# How does an antibody fit the Glu73 loop of a bacterial calmodulin?

The starting design is an antibody Fv modelled against a bacterial protein annotated as calmodulin.

Target: MARFAFIDHMRKEFIFEITDQAKIDKARNILSGNEPHEVHVMGRIVKRPVSYNPGWSFHLDPATISFFAVAIEVCDASVSYVEDHLDEACGAFLPGCHWCPWSSKLTREVAEG

Starting design: VH: QVQLQQSGPELVRPGVSVKISCKGSGYTFTQHTIHWVKQSHAKSLEWIGVFSPLIDLPNYNQKFKGRATMTVDKSSSTAYMELARLTSEDSAIYYCARTGGRPDFRKGLLYWGQGTSVTVSS VL: DIVLTQSPASLAVSLGQRATISCRASESVYDEDLNYLNWFQQKPGQPPKLLISAASYRASGVPARFIGSGSGTDFSLNIHPVEEDDTAMYFCQQSKFLPYTFGGGTKLEIK

Backbone model:
Amino acid sequence: MARFAFIDHMRKEFIFEITDQAKIDKARNILSGNEPHEVHVMGRIVKRPVSYNPGWSFHLDPATISFFAVAIEVCDASVSYVEDHLDEACGAFLPGCHWCPWSSKLTREVAEG
Amino acid sequence: QVQLQQSGPELVRPGVSVKISCKGSGYTFTQHTIHWVKQSHAKSLEWIGVFSPLIDLPNYNQKFKGRATMTVDKSSSTAYMELARLTSEDSAIYYCARTGGRPDFRKGLLYWGQGTSVTVSS
Amino acid sequence: DIVLTQSPASLAVSLGQRATISCRASESVYDEDLNYLNWFQQKPGQPPKLLISAASYRASGVPARFIGSGSGTDFSLNIHPVEEDDTAMYFCQQSKFLPYTFGGGTKLEIK
């Protein structure tokens, strides 16, 4: 597994974990510029905090991380919007717990430590 | 070239369902959402919903939820919209549409199908 | 749902003059340096044609005489000079919030 950070358009940092090696490799290719198209982060949220993602009341399920190129209207929301509407999430808001923040930009790989 | 080709006109009786198809070509079908729009007369455009083939996930306008069902067949690059329990108010032209190219940060509906006329008559 | 109010409902303009169509949103459609307000032209028997995205960005192949402007809640489409081919219905549409919503349309005629 490996951990990465993204920021959204509100400049809010969010840290997530990836367990799938192919997705870890893709995240590294995005950071190095070798993948210039499918660069935005998506996955399913879990409505519990996790120690590696401080400041937020939810995290991304590490087994569900993927990357995408084109805005997906049904699951697009900022980090702060999800936090402020977390009780509504995984229902009418973010159906299926799918979250696809189109403004997400990977910034760094996070050391385990 | 991106093209959206819709199924032909439908003449149906009240109370039945209609299923409209929209075949996408000239692009990677699973990487773009498909929107559905109803036009009942010259000044009335209504958004029905959007479907993401990538995550197999719809979002419906509440006005149509429970009557409209959006699906896709990825192997044929075809989207479907089925509308149930039709009334005369459902007589309209139905369009499928897709946003522009990459990156799609502007979210304009650039590509449109030719429209499918549905007439509900008693 | 975001309500888009277009005015006027119809407009007759002399060839070569300026047509101005306004669209007001019930709440801001601005986010991340973009205004998610689009303009469409529609001629009889045809699907809507995207003219302007993000308030002011002309779609490929759209003539420079179509100018979109505005921000937040107040937007306009200006057509100058008006040509015969501009006889059509015009719609604004917002793409910030689901459900997407359309204005009530403006019929432009050349008198």
């Amino acid at each position: 597994m490996a951990r990465f950070a993204f920021i959204d358009h509100m400049r809010k940092e969010f840290i997530f974990e990836i367990t799938d090696q192919a997705k870890i490799d893709k995240a590294r290719n995005i950071l190095s510029g070798n993948e210039p198209h499918e660069v935005h982060v998506m996955g399913r949220i879990v409505k519990r905090p996790v120690s590696y993602n401080p400041g937020w009341s939810f995290h991304l399920d590490p087994a569900t991380i993927s990357f995408f190129a084109v805005a997906i209207e049904v699951c697009d929301a900022s980090v702060s919007y999800v936090e402020d509407h977390l009780d509504e999430a995984c229902g009418a808001f973010l159906p299926g717990c799918h979250w696809c923040p189109w403004s997400s930009k990977l910034t760094r790989e996070v050391a385990e430590g | 070239q991106v093209q959206l080709q819709q199924s032909g006109p439908e003449l149906v009786r009240p109370g039945v369902s209609v299923k409209i198809s929209c075949k996408g070509s000239g692009y990677t079908f699973t990487q773009h959402t498909i929107h559905w729009v109803k036009q009942s007369h010259a000044k009335s455009l209504e958004w029905i919903g959007v479907f993401s083939p990538l995550i197999d996930l719809p979002n419906y306008n509440q006005k149509f939820k429970g009557r409209a069902t959006m699906t896709v067949d990825k192997s044929s690059s075809t989207a479907y919209m089925e509308l149930a329990r039709l009334t005369s108010e459902d007589s309209a032209i139905y369009y499928c549409a897709r946003t522009g190219g990459r990156p799609d940060f502007r979210k304009g509906l650039l590509y449109w199908g030719q429209g499918t006329s549905v007439t509900v008559s008693s | 749902d975001i309500v888009l109010t277009q005015s006027p409902a119809s407009l007759a303009v002399s060839l070569g003059q300026r047509a101005t169509i306004s669209c007001r949103a019930s709440e801001s459609v601005y986010d991340e340096d973009l205004n998610y307000l689009n303009w469409f032209q529609q001629k009889p028997g045809q699907p809507p044609k995207l003219l302007i995205s993000a308030a002011s960005y002309r779609a490929s192949g759209v003539p420079a005489r179509f100018i979109g402007s505005g921000s937040g809640t107040d937007f306009s489409l200006n057509i100058h000079p008006v040509e015969e081919d501009d006889t059509a219905m015009y719609f604004c549409q917002q793409s910030k919030f689901l459900p997407y919503t359309f204005g009530g349309g403006t019929k432009l005629e050349i008198k």

All structures and binding effects here are computed, not measured, and may be mistaken. H: and L: mark the antibody's heavy and light chains, each numbered sequentially; target residues have no prefix.

The Fv sits mainly on the loop from Ala69 to Asp76. H:Thr33, H:His35 and L:Tyr100 hydrogen-bond to Glu73, and H:Lys107 forms a salt bridge with Asp76. Each variant is compared with the template, the best design so far.

## 1. Is predicted binding up, down or flat after H:Val50→Thr/H:Ser52→Asp/H:Pro103→Arg?

Far down. H:Val50 packs against Glu73 in the template, while H:Ser52 grazes Ile72 and H:Pro103 grazes Trp102. The variant adds two charges and frees a rigid proline position, but yields no reliable pose to show which change matters.

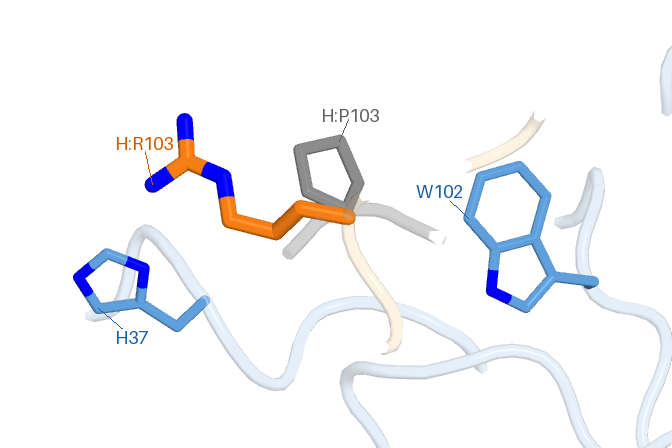
H:Pro103→Arg near His37 and Trp102, overlaid on the template's pose, with the old side chain gray, the new one orange and target residues blue. Dashes in these pictures mark polar contacts in a single prediction; the text goes by what most predictions agree on, which may be fewer bonds.

## 2. Would H:Leu57→Trp/H:Asp104→Val/L:Asp31→His be worth keeping?

No, predicted binding falls steeply. H:Leu57 lies against Val74, Pro95 and His98, where tryptophan may be too bulky. L:Asp31 hydrogen-bonds to His9, and H:Asp104 brushes Trp102. The new contacts cannot be placed with confidence.

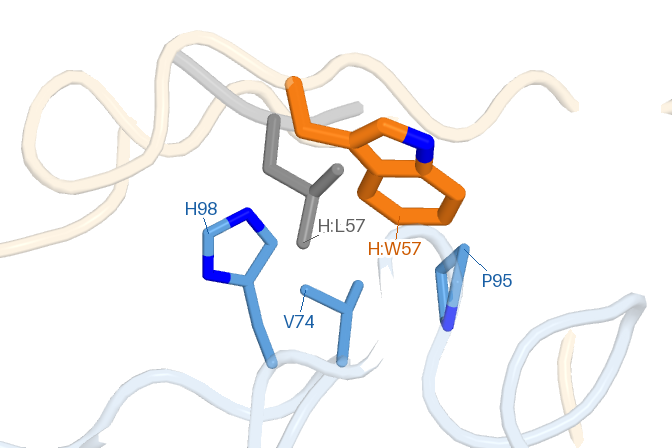
H:Leu57→Trp with Val74, Pro95 and His98.

## 3. Does H:Thr33→Asp/L:Glu32→Arg raise, lower or preserve predicted binding?

It raises it, and this becomes the template. L:Glu32 only rests on His9; arginine also reaches Ser78 and Ser103 and forms a salt bridge with Asp76. H:Asp33 trades threonine's hydrogen bond to Glu73 for bonds to the backbone of Glu73 and Val74. Backbone NH groups suit a carboxylate, which may offset the like charge of Glu73.

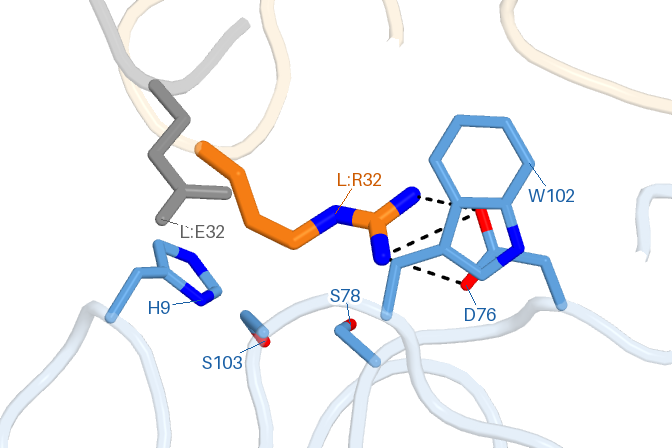
L:Glu32→Arg with His9, Asp76, Ser78, Trp102 and Ser103.

## 4. Is modelled binding tighter or looser after H:Asp33→Glu/L:Leu98→Lys?

Much looser. Glutamate lengthens the side chain that holds the loop's backbone, and lysine puts a charge where L:Leu98 meets Val74. No dependable pose emerges, so the cause stays open.

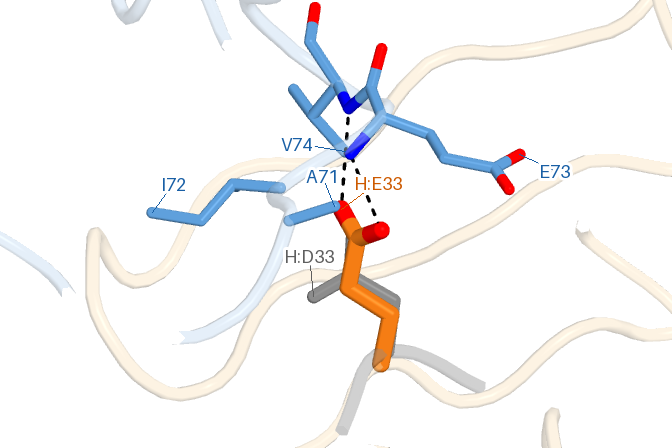
H:Asp33→Glu beside Ala71, Ile72, Glu73 and Val74.

## 5. Is the Fv expected to bind better with H:Asp33→Leu/H:Ser52→Gly/H:Asn59→Asp?

No, far worse, and the pose is uncertain. Leucine's side chain cannot make the hydrogen bonds of H:Asp33, a plausible cost. Glycine also removes the serine that touches Val74, and aspartate alters H:Asn59's bond to the Ala92 backbone.

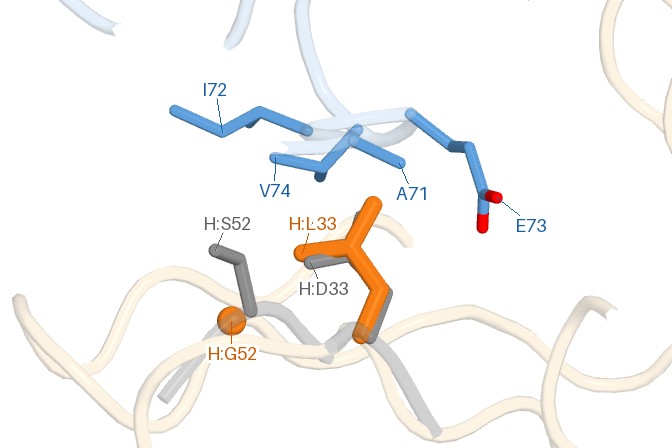
H:Asp33→Leu/H:Ser52→Gly overlaid on the template's pose, beside Ala71 through Val74.

## 6. Can H:Ser52→Asp/L:Asp31→Asn be regarded as beneficial?

No, it is predicted to be very detrimental, with no convincing pose. L:Asp31 only skims Ser78, but H:Ser52 packs against hydrophobic Val74. Both variants with aspartate there fare badly, suggesting that the spot dislikes a negative charge.

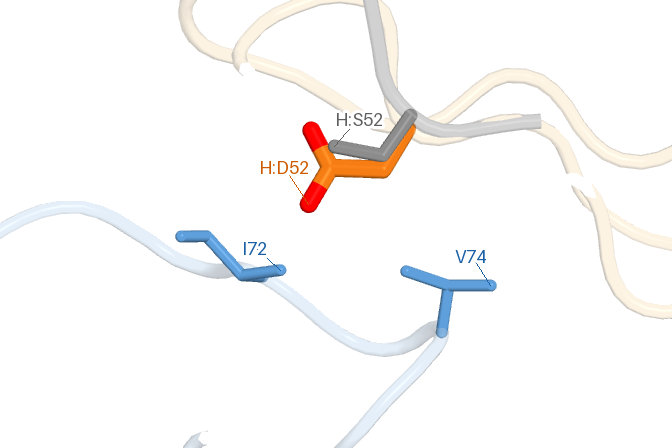
H:Ser52→Asp overlaid on the template's pose, near Ile72 and Val74.

## 7. Does computed binding go up, down or stay flat with H:Asp33→Ile/H:Phe105→Tyr/L:Phe97→Val?

Sharply down, leaving the pose unresolved. Like leucine, isoleucine cannot hydrogen-bond through its side chain to the loop. The aromatic contacts of H:Phe105 with Trp102 and L:Phe97 with Tyr81 are altered too, and may contribute.

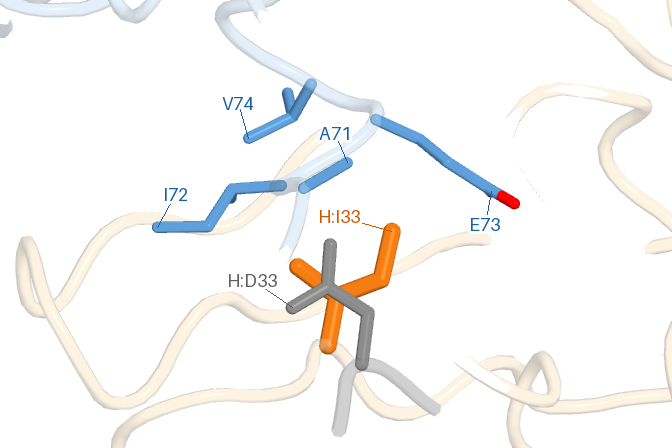
H:Asp33→Ile beside Ala71 through Val74.

## 8. If H:Asp33→Glu/H:Pro103→Ser/L:Tyr100→Arg were adopted, would it help?

Yes, predicted binding improves, and it becomes the template. L:Tyr100 hardly reaches Glu73 by now, whereas arginine forms a salt bridge with it. H:Ser103 bonds to the Ala69 backbone and touches Trp102, where proline had no steady contact. H:Glu33 keeps aspartate's backbone bonds, so glutamate can fit here despite variant 4.

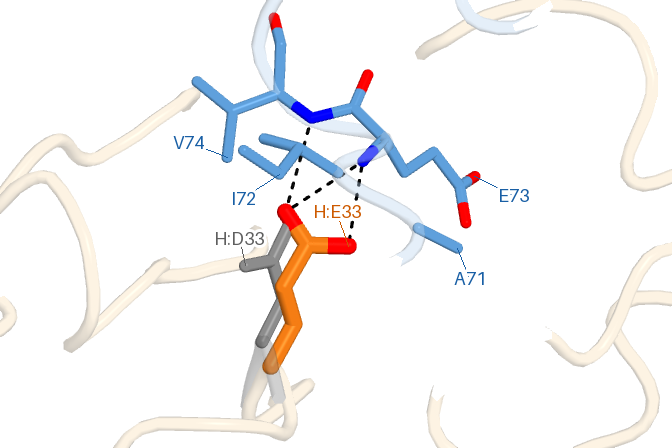
H:Asp33→Glu with Ala71, Ile72, Glu73 and Val74.

## 9. Does H:Arg102→Asn/L:Ser95→Ala/L:Arg100→Tyr raise, lower or preserve modelled binding?

It lowers it greatly. Tyrosine offers Glu73 a neutral hydrogen bond in place of the salt bridge, and L:Ala95 loses serine's faint contact there. H:Asn102 lacks arginine's backbone bond to Ala71 and only grazes Val70. Losing Glu73's charged partner is a likely cost.

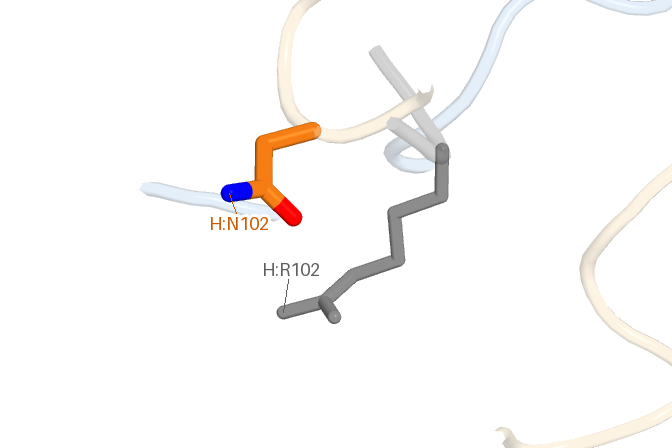
H:Arg102→Asn, with the template overlaid on the new pose and no target residue near enough to draw.

## 10. Is tighter or looser binding predicted after L:Ser95→Gly/L:Leu98→Lys?

Looser. L:Lys98 packs against Glu73 as leucine does and adds a bond to its backbone, while L:Gly95 gives up a marginal touch. H:Leu57 leaves Val74 as H:Ser52 and H:Ile55 meet it. These contacts do not clearly explain the decline.

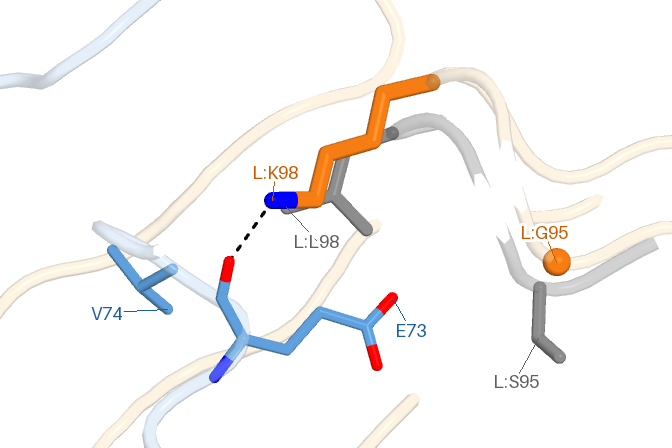
L:Ser95→Gly/L:Leu98→Lys near Glu73 and Val74.

## 11. Does the Fv bind better in the model with H:Phe105→Glu/H:Lys107→Arg/L:Ser95→Gly?

Yes, and this is the new template. H:Lys107 has only fleeting contact with the two acids; arginine, with its broad charged tip, packs against Glu73 and pairs with Asp76. H:Glu105 hydrogen-bonds to Trp102, which phenylalanine no longer holds. L:Gly95 skims Glu73 as serine does, so the heavy-chain mutations probably matter more.

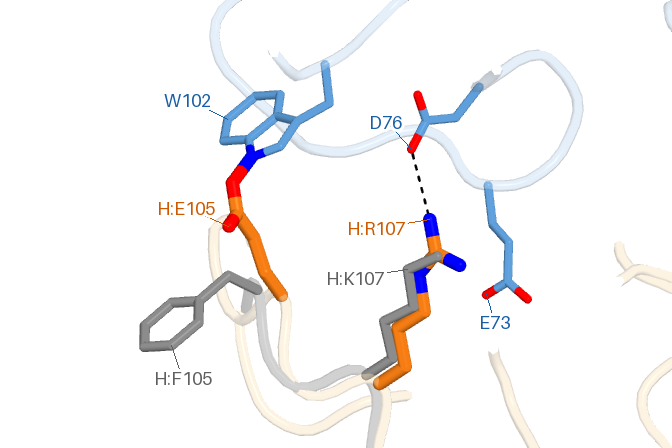
H:Phe105→Glu/H:Lys107→Arg with Glu73, Asp76 and Trp102.

## 12. Can H:Arg107→Asn/L:Arg100→Lys be expected to benefit binding?

No, the predicted harm is large. L:Lys100 keeps the salt bridge to Glu73, but short, neutral H:Asn107 only hydrogen-bonds to Glu73 and abandons Asp76. That lost charge pair may be the main cost, though packing on Ile72 and Pro95 also thins.

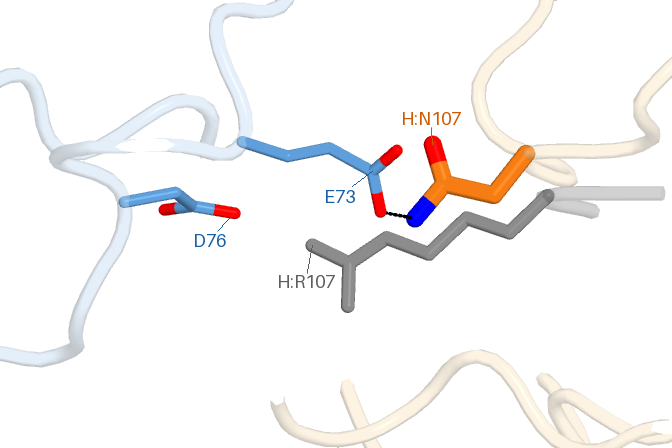
H:Arg107→Asn with Glu73 and Asp76.

## 13. Up, down or flat: what is predicted for H:Gln31→Asn/H:Glu33→Asp/H:Glu105→Asp?

Far down. Each side chain shortens by one carbon and loses contact: H:Asn31 with Val70, H:Asp33 with Ile72 and the Val74 backbone, and H:Asp105 its hydrogen bond to Trp102. Aspartate serves at H:33 in variant 3, so the reach needed probably depends on the surroundings.

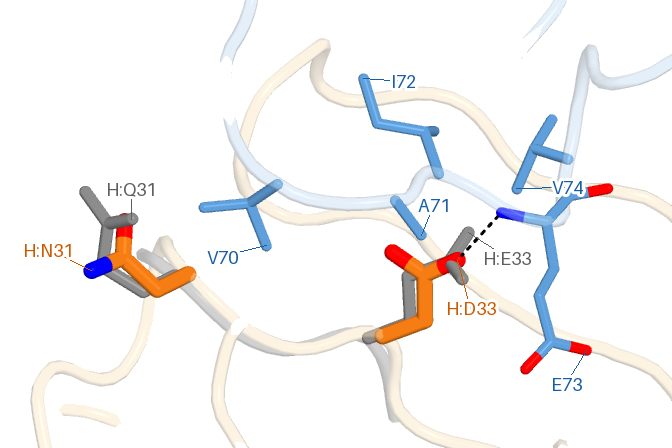
H:Gln31→Asn/H:Glu33→Asp beside Val70 through Val74.

## 14. Is H:Arg107→Asn/L:Arg100→Ile worth adopting?

No, predicted binding drops heavily. Neither replacement can sustain the arginines' salt bridges to Asp76 and Glu73. Variant 12 differs only in having lysine at L:100 and retains a credible pose. This one does not, which argues for a positive charge there.

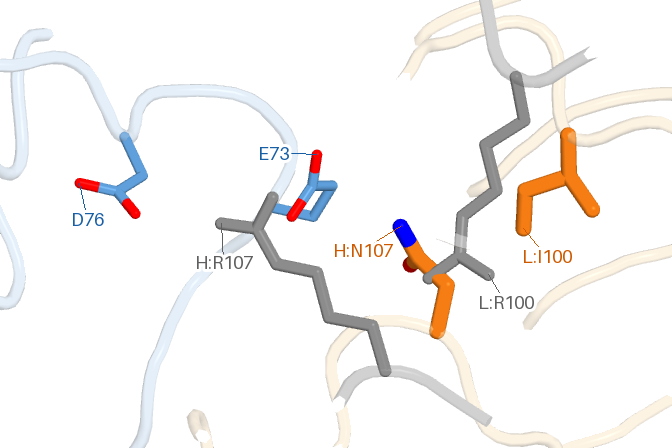
H:Arg107→Asn/L:Arg100→Ile near Glu73 and Asp76.

## 15. Does H:Leu54→Thr/H:Arg102→Ser/L:Leu98→Lys raise, lower or preserve computed binding?

It raises it, and the variant takes over as template. H:Thr54 keeps leucine's contact with Ile72, while H:Ser102 gives up the Ala71 bond and most contact with Val70. L:Lys98 adds a bond to the Glu73 backbone, and H:Ile55 shifts onto Val74 and Cys75. Both also happen in variant 10, so they cannot alone explain the gain.

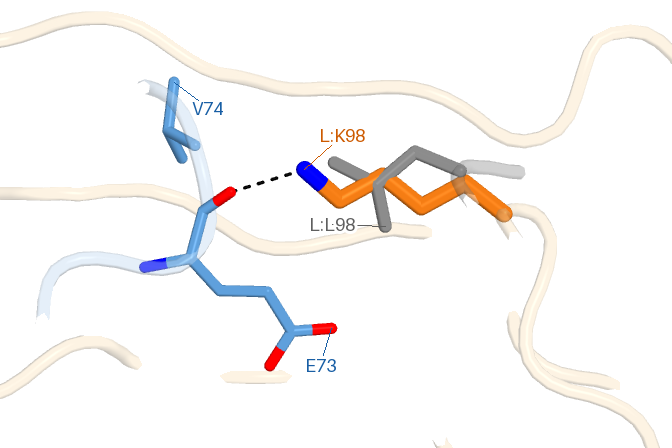
L:Leu98→Lys with Glu73 and Val74.

## 16. Should binding be tighter or looser with H:Ile55→Glu/H:Leu57→Trp/L:Arg100→Lys?

Much looser in the prediction, with no trustworthy pose. Glutamate puts a charge where H:Ile55 packs against Val74, Cys75 and His98, and tryptophan may crowd Pro95. Lysine could still pair with Glu73, though it may not match arginine.

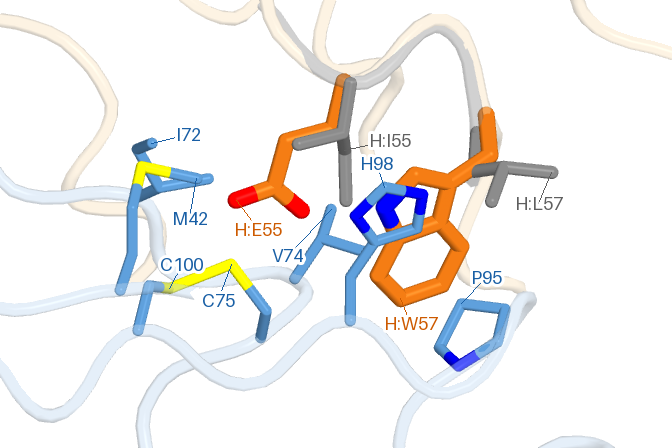
H:Ile55→Glu/H:Leu57→Trp overlaid on the template's pose, near Val74, Cys75, Pro95 and His98.

## 17. Is binding predicted to be better with H:Val50→Ile/H:Leu57→Gly?

No, worse. H:Ile50 adds contact with Glu73 to valine's packing on Val74, but H:Gly57 loses leucine's hold on Pro95 and only brushes Val74. Together with the tryptophan variants, this hints that H:57 suits a medium-sized side chain.

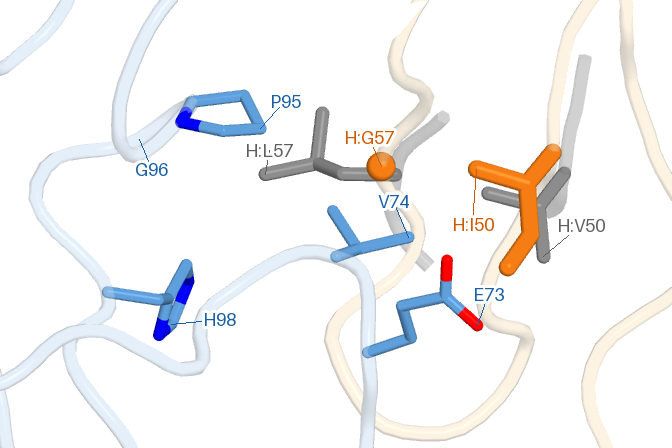
H:Val50→Ile/H:Leu57→Gly near Glu73, Val74, Pro95 and His98.

## Which design comes out best?

Variant 15, which also inherits the changes from variants 3, 8 and 11. Its interface is confidently modelled, and it is predicted to bind far better than the start.

Final design: VH: QVQLQQSGPELVRPGVSVKISCKGSGYTFTQHEIHWVKQSHAKSLEWIGVFSPTIDLPNYNQKFKGRATMTVDKSSSTAYMELARLTSEDSAIYYCARTGGSSDERRGLLYWGQGTSVTVSS VL: DIVLTQSPASLAVSLGQRATISCRASESVYDRDLNYLNWFQQKPGQPPKLLISAASYRASGVPARFIGSGSGTDFSLNIHPVEEDDTAMYFCQQGKFKPRTFGGGTKLEIK

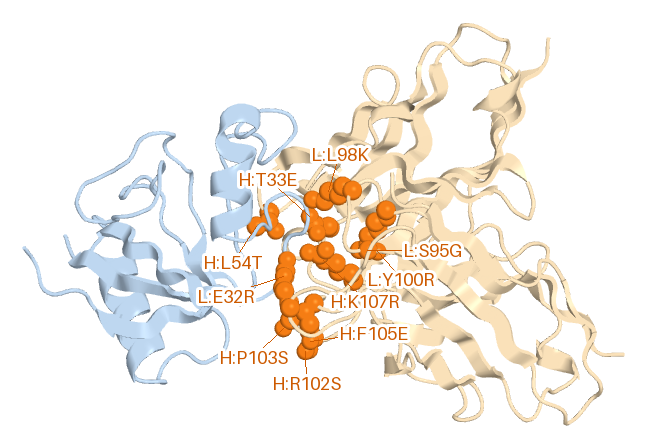
The final complex, with the target pale blue, the binder pale orange and side chains that differ from the start as orange spheres.

## What does this target want from a binder?

The predictions favor positive charge around Glu73 and Asp76: arginine at L:100 for the first, and at H:107 and L:32 for the second. They also favor hydrogen bonds to the loop's backbone, from an acidic H:33, ultimately glutamate, and from H:Ser103 to Ala71. L:Lys98 adds another, but its value seems to depend on context.

Around Val74 and Pro95, they favor modest, uncharged side chains: H:Val50, H:Ser52, H:Ile55 and H:Leu57. They disfavor neutral replacements for the arginines at H:107 and L:100, a hydrophobic H:33, acids at H:52 or H:55, and tryptophan or glycine at H:57. Since every variant combines mutations, these preferences for individual positions remain inferences.